Q: Which surface of the target does the binder cover?

A: The target is an EndoU nuclease domain-containing protein from Bacteroidota bacteria, possibly just one domain of it. The binder, a nanobody, covers one face of a helix, parts of nearby strands and several loops. All structures and outcomes here are computed, and none has been measured.

Q: Here are the sequences, numbered sequentially along each chain with no antibody numbering scheme.

Target: MFPATWSNSKIMHAVSNVAINNQWVQQTGRAGAALTRSGHPVRFVVEGIYEGTKIRVIMTHTEIITAFTIR

Starting binder: QVQLVESGGGLVQTGGSLRLSCAASGRTSSTFTMGWFRQAPGKEREFVSSIIWFNGLTFYANSVKGRFTISRDNAKNTVYLQMNSLKAEDTAVYYCAAASIASFFRSPHDNMDYWGQGTQVTVSS

Where do they meet?

A: The binder's CDR1 and CDR2 gather around target I20 and W24. CDR3 lies against the helix and the target's 61–64 loop, while framework residues reach its 31–34 loop. Each variant is compared with its parent, the best design up to that point.

Q: The first variant makes F104L and S107Y in CDR3. F104 rests on target M59, H61, T62 and E63, and S107 has no stable contact. Should I expect binding to stay intact or change?

A: It is predicted to change for the better, and this becomes the parent. L104 gives up H61 but reaches target I64, adding a backbone-to-backbone hydrogen bond, while Y107 grazes E63. Binder S50 also gains a hydrogen bond to target H61. The smaller leucine may let the backbones approach, though neither change is tested alone.

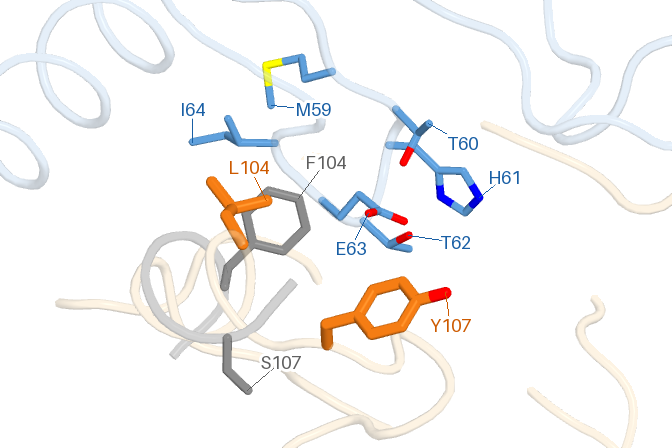
F104L and S107Y beside target residues M59 to I64, with old side chains gray, new ones orange and target residues blue. Each close-up shows one of several predicted models, with close polar atoms joined by dashes; the text goes by what most predictions agree on, which may be fewer bonds.

Q: In CDR2, S50 has that bond to target H61, and N55 only brushes target W24. Would S50L with N55D be expected to raise or lower binding?

A: Most likely lower it, by a lot. No reliable bound structure emerges. Leucine cannot make serine's hydrogen bond and aspartate brings a charge near a greasy patch, so either could be responsible.

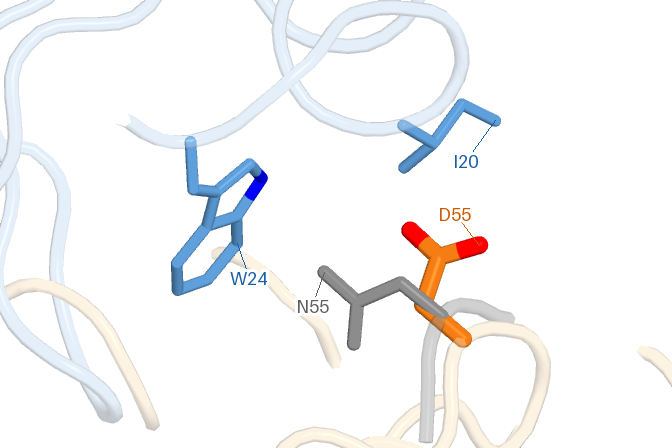
N55D laid onto the parent's pose, near target I20 and W24.

Q: F54 in CDR2 lies on target A19, I20 and W24, and L104 on M59 and T62 to I64. What's the likely effect of F54Y with L104I?

A: Likely a large loss in binding, with no dependable placement on the target. Isoleucine branches next to the backbone and might disturb the bond to I64, or tyrosine's hydroxyl might fit poorly.

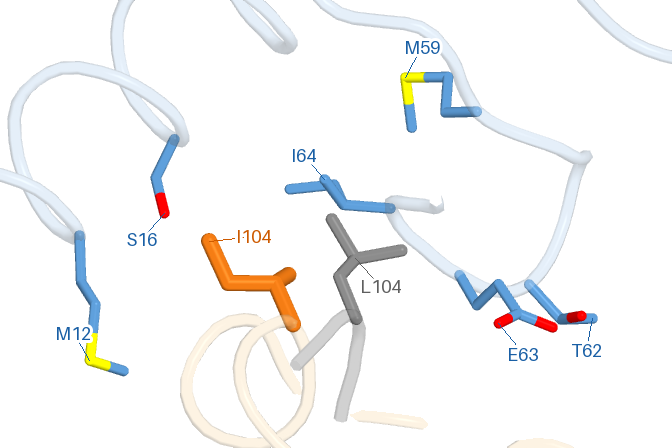
L104I laid onto the parent's pose, with target M12, S16, M59 and T62 to I64.

Q: L57 in CDR2 touches target W24, and I101 in CDR3 touches S16 and I20. Does L57P with I101T compromise binding?

A: Yes, severely, by the prediction, which leaves the complex uncertain. Proline could distort CDR2, and threonine offers the helix less nonpolar surface.

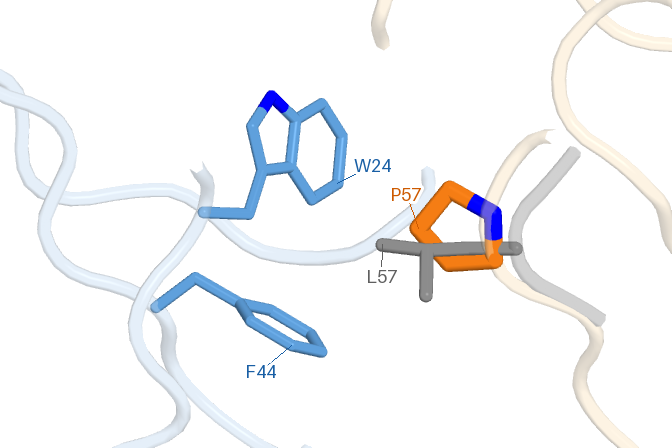
L57P laid onto the parent's pose, near target W24 and F44.

Q: S50 bonds to target H61, and P108 in CDR3 has no lasting contact in this parent. Is S50N with P108G an upgrade?

A: Yes, a large predicted upgrade, and both changes carry forward. N50 hydrogen-bonds to the side chain and backbone of H61, while G108 just skims target E63. Binder F59 trades target A34 for W24, and L104 lets go of M59 and T62. The longer amide may grip the loop better, and glycine may relax CDR3, but their shares are unknown.

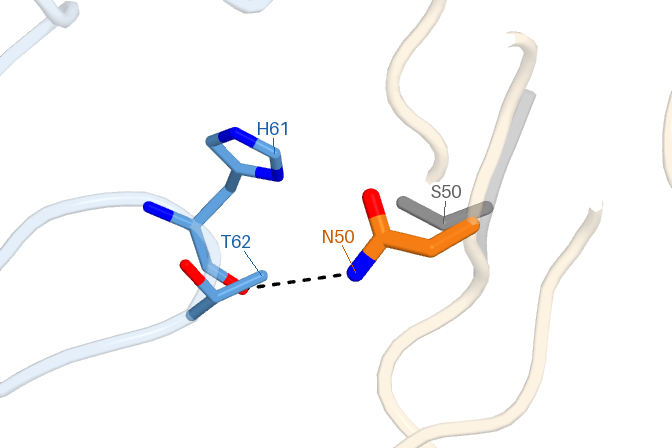
S50N beside target H61 and T62.

Q: F54 still covers target A19, I20 and W24. Should I expect F54L alone to leave binding intact or change it?

A: Expect a change, much for the worse. L54 retains only I20. Leucine seems to surrender the ring's broad contact and offer nothing in exchange.

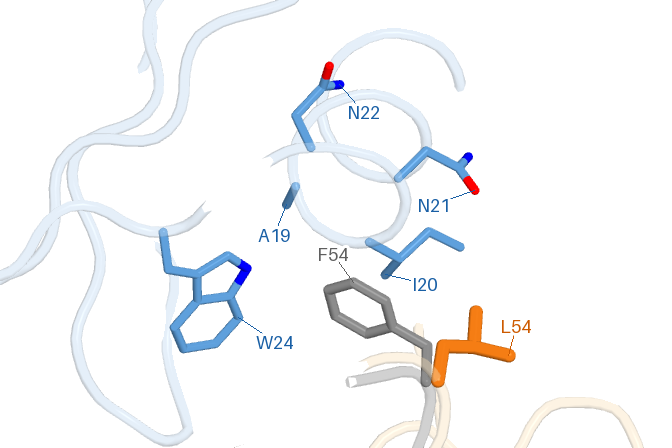
F54L beside target A19 to N22 and W24.

Q: F32 in CDR1 sits against target I20 and W24, and I52 in CDR2 against W24. Would F32L with I52L raise or lower predicted binding?

A: Lower it sharply, and the binder's position becomes unclear. Both residues stay hydrophobic, which suggests that shape matters around W24.

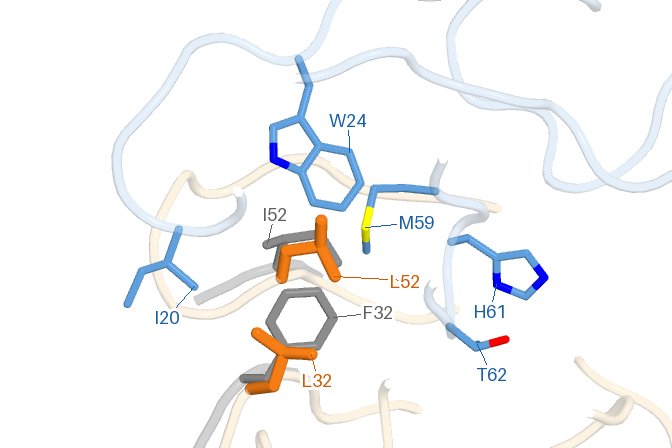
F32L and I52L with target I20, W24, M59, H61 and T62.

Q: In CDR3, F105 nestles among target M12, V15, S16 and I64, and N111 hydrogen-bonds to the backbone of T62. What's the likely effect of F105R with N111I?

A: Likely a heavy loss, with no trustworthy complex. Arginine would put a charge in a mostly nonpolar site, and isoleucine's side chain cannot bond to T62. Either might be enough.

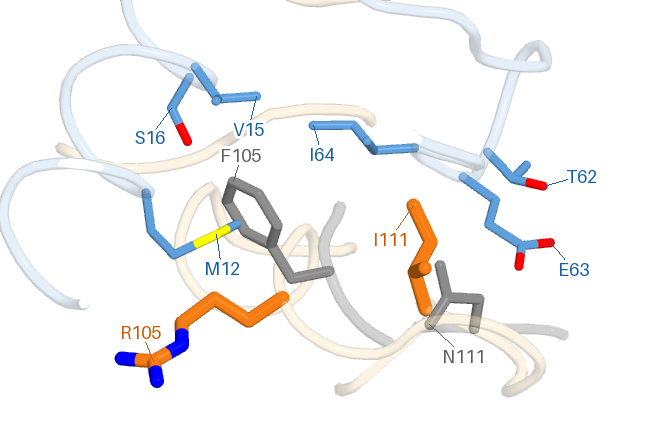
F105R and N111I with target M12, V15, S16 and T62 to I64.

Q: I52 leans on target W24, which N55 hardly reaches. Does I52F with N55H compromise binding?

A: Yes, the predicted drop is large. F52 adds target H61, and H55 contacts I20 and W24, hydrogen-bonding to W24 and the backbones of A19 and I20. However, binder F54 and F59 both lose W24. The new rings may crowd out their neighbors, so added contacts need not mean a better fit.

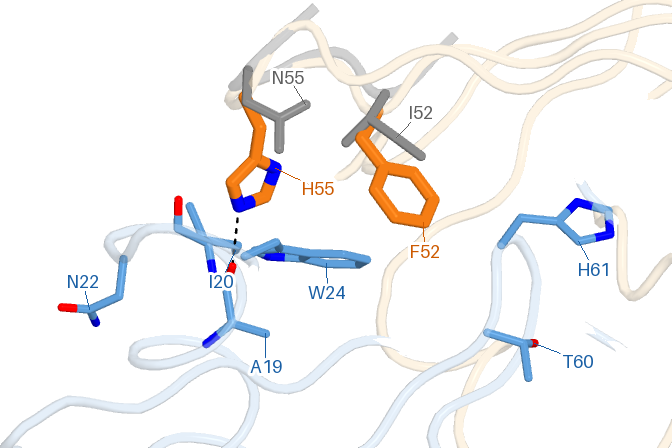
N55H and I52F with target A19, I20, N22, W24, T60 and H61.

Q: Binder F59 in CDR2 meets target W24, F44 and H61. L104 touches E63 and I64 and keeps its backbone bond. Is F59Y with L104R an upgrade?

A: No, it's a steep predicted downgrade, without a convincing bound arrangement. Both changes make a packing side chain more polar, which may be costly. Even the acidic target E63 nearby does not rescue this arginine-bearing variant.

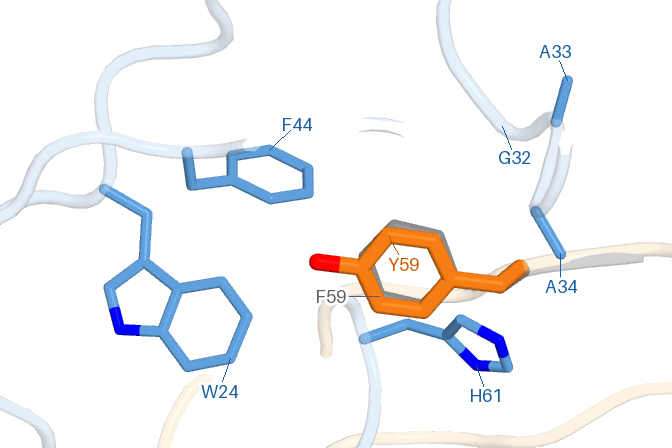
F59Y laid onto the parent's pose, with target W24, G32 to A34, F44 and H61.

Q: L104 holds target E63 and I64, while R106 in CDR3 has only a glancing contact with E63. Should I expect L104E with R106S to leave binding intact or change it?

A: It is predicted to get much worse, and the binder finds no clear seat. Adding an acid and removing a base beside E63 plausibly creates repulsion.

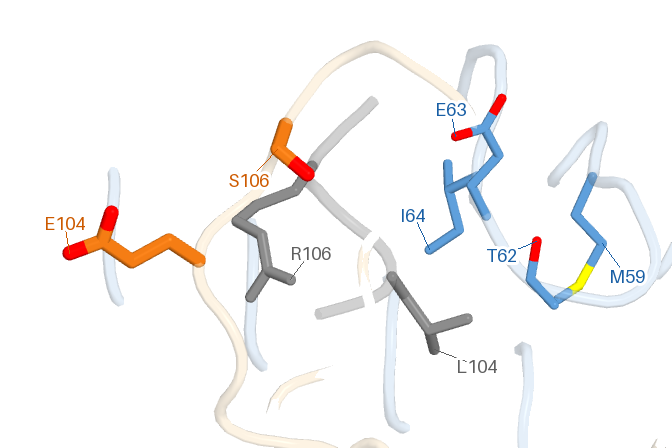
L104E and R106S laid onto the parent's pose, with target M59 and T62 to I64.

Q: N55 and G108 scarcely touch target W24 and E63, respectively. Would N55E with G108W be expected to raise or lower binding?

A: Most likely lower it greatly. The complex is unresolved, and such faint contacts explain little. CDR3 may lack room for tryptophan, or the added charge may be unwelcome.

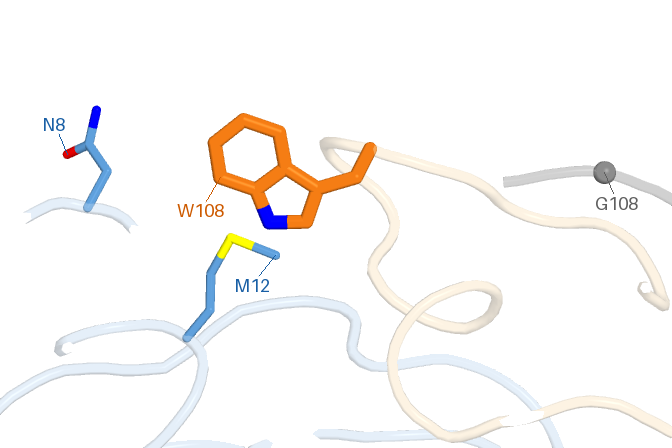
G108W laid onto the parent's pose, near target N8 and M12.

Q: N50 bonds to the side chain and backbone of target H61, and F54 spans A19, I20 and W24. What's the likely effect of N50S with F54S?

A: Likely no real change, so the parent stays. S50 loses the bond to the backbone of H61. S54 touches only I20, as leucine did, but also hydrogen-bonds to its backbone. That bond may make up for the missing ring, or the two changes may offset each other.

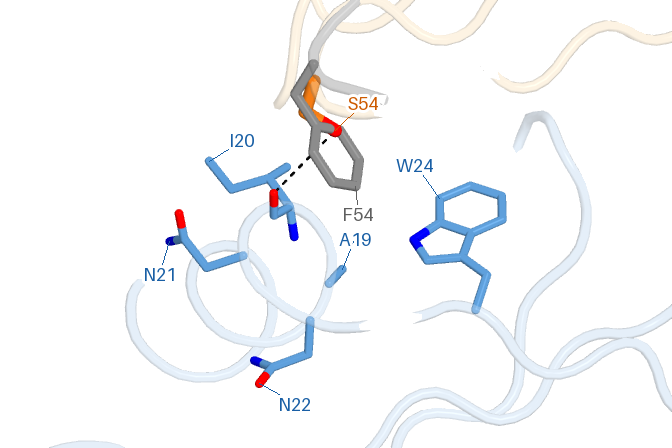
F54S beside target A19 to N22 and W24.

Q: A99 in CDR3 makes no consistent contact with the target. Does A99Q compromise binding?

A: No, it's a predicted improvement and becomes the parent. Q99 lies against target T62 and hydrogen-bonds to its backbone. Binder F32 gains target M59 and L104 regains T62, although N50 loses its bond to the H61 backbone. This lone change earns the credit, probably because glutamine spans a gap that alanine cannot.

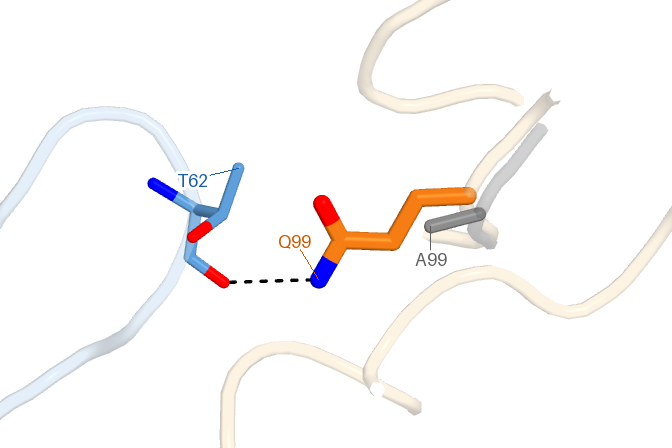
A99Q beside target T62.

Q: N55 remains at the edge of target W24, and binder F59 contacts W24, F44 and H61. Is N55R with F59I an upgrade?

A: No, it's a major predicted downgrade, with no credible docking. Isoleucine may fit those target rings less well than phenylalanine, though the bulky, charged arginine could also be at fault.

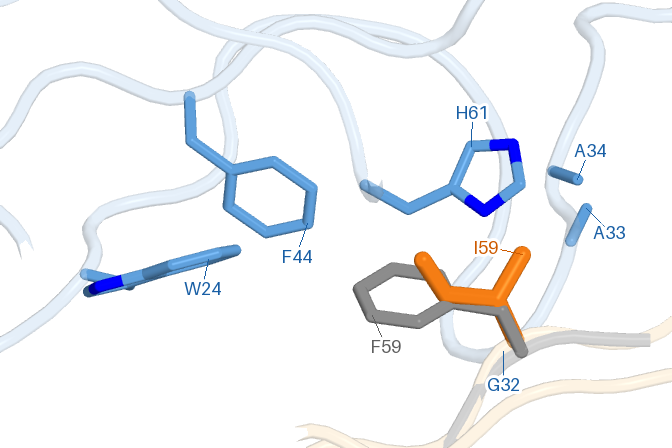
F59I laid onto the parent's pose, with target W24, G32 to A34, F44 and H61.

Q: Binder T33 in CDR1 has no regular target contact, and F54 now touches only target I20. Should I expect T33S with F54S to leave binding intact or change it?

A: Expect a change for the better, and both carry forward. S54 keeps the I20 contact and bonds to its backbone, while N50 recovers its bond to the H61 backbone. S33 still makes no steady contact, so any contribution is probably indirect. With the ring doing little in this parent, a hydrogen bond may be a good trade, but F54S is not isolated.

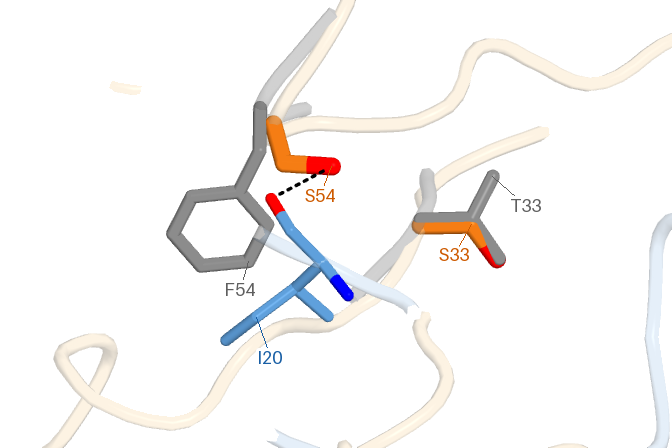
F54S and T33S with target I20.

Q: L57 touches target W24, and binder F59 now reaches W24, A34, F44 and H61. Would L57I with F59Y be expected to raise or lower binding?

A: Lower it considerably, most likely. I57 keeps W24, but Y59 holds only F44 and H61. Framework K65 slips off target G32 and A33, and N50 loses its bond to the H61 backbone. The hydroxyl may push this region out of place, consistent with the earlier F59Y variant, though both include another change.

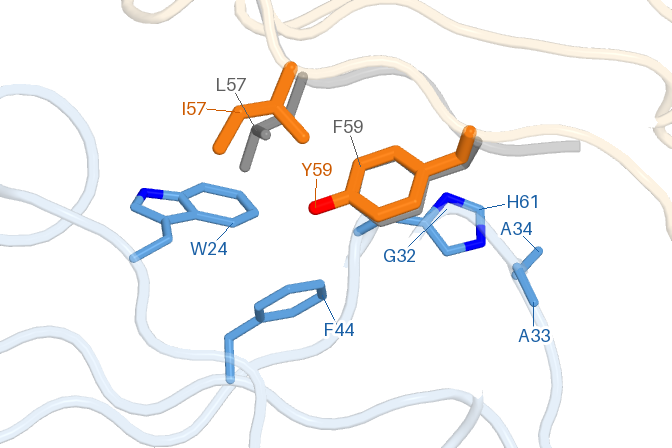
F59Y and L57I with target W24, G32 to A34, F44 and H61.

Q: N55 still just brushes target W24, and F105 sits among M12, V15, S16 and I64. What's the likely effect of N55M with F105E?

A: Likely a large loss, with no well-defined complex. As with arginine at 105, burying a charge is a plausible cause, but N55M cannot be cleared.

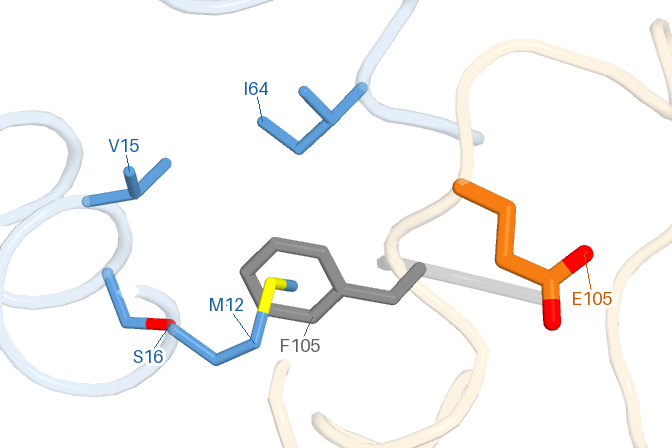
F105E with target M12, V15, S16 and I64.

Q: Which design comes out best overall?

A: The one carrying T33S, S50N, F54S, A99Q, F104L, S107Y and P108G. It is predicted to bind far better than the start, with a confidently modelled interface.

Final binder: QVQLVESGGGLVQTGGSLRLSCAASGRTSSTFSMGWFRQAPGKEREFVSNIIWSNGLTFYANSVKGRFTISRDNAKNTVYLQMNSLKAEDTAVYYCAAQSIASLFRYGHDNMDYWGQGTQVTVSS

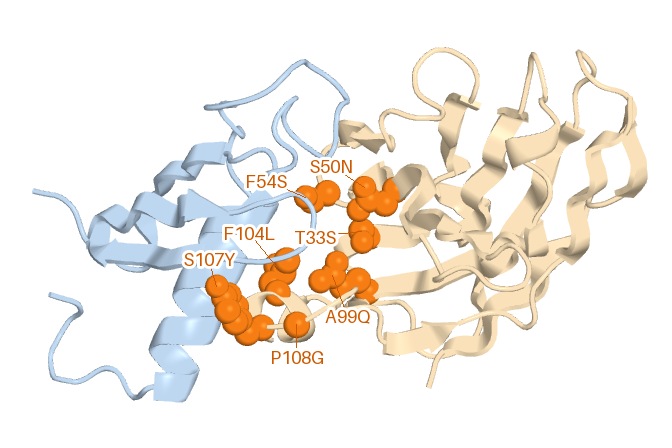
The whole final complex, with the target pale blue, the binder pale orange and side chains that differ from the start as orange spheres.

Q: What does this target want from a binder?

A: The predictions favor well-fitted nonpolar side chains in two areas. Binder F32, I52, L57 and F59 surround target W24, and F105 fills the site between the helix and target I64. Binder L104 lies along target E63 and I64, bonding backbone to backbone, with Y107 also against E63.

They also favor neutral polar side chains that reach the target's backbone: N50 to H61, S54 to I20, and Q99 and N111 to T62. The framework supports these, with F47 on target A34 and H61, and Y60 and K65 bonding to the backbone of the 31–34 loop.

The predictions disfavor leucine at binder position 54. Less certainly, because the changes come in pairs, they argue against charges at 104 or 105, replacing F59 or N55, and reshaping the side chains around target W24, even with swaps that look conservative.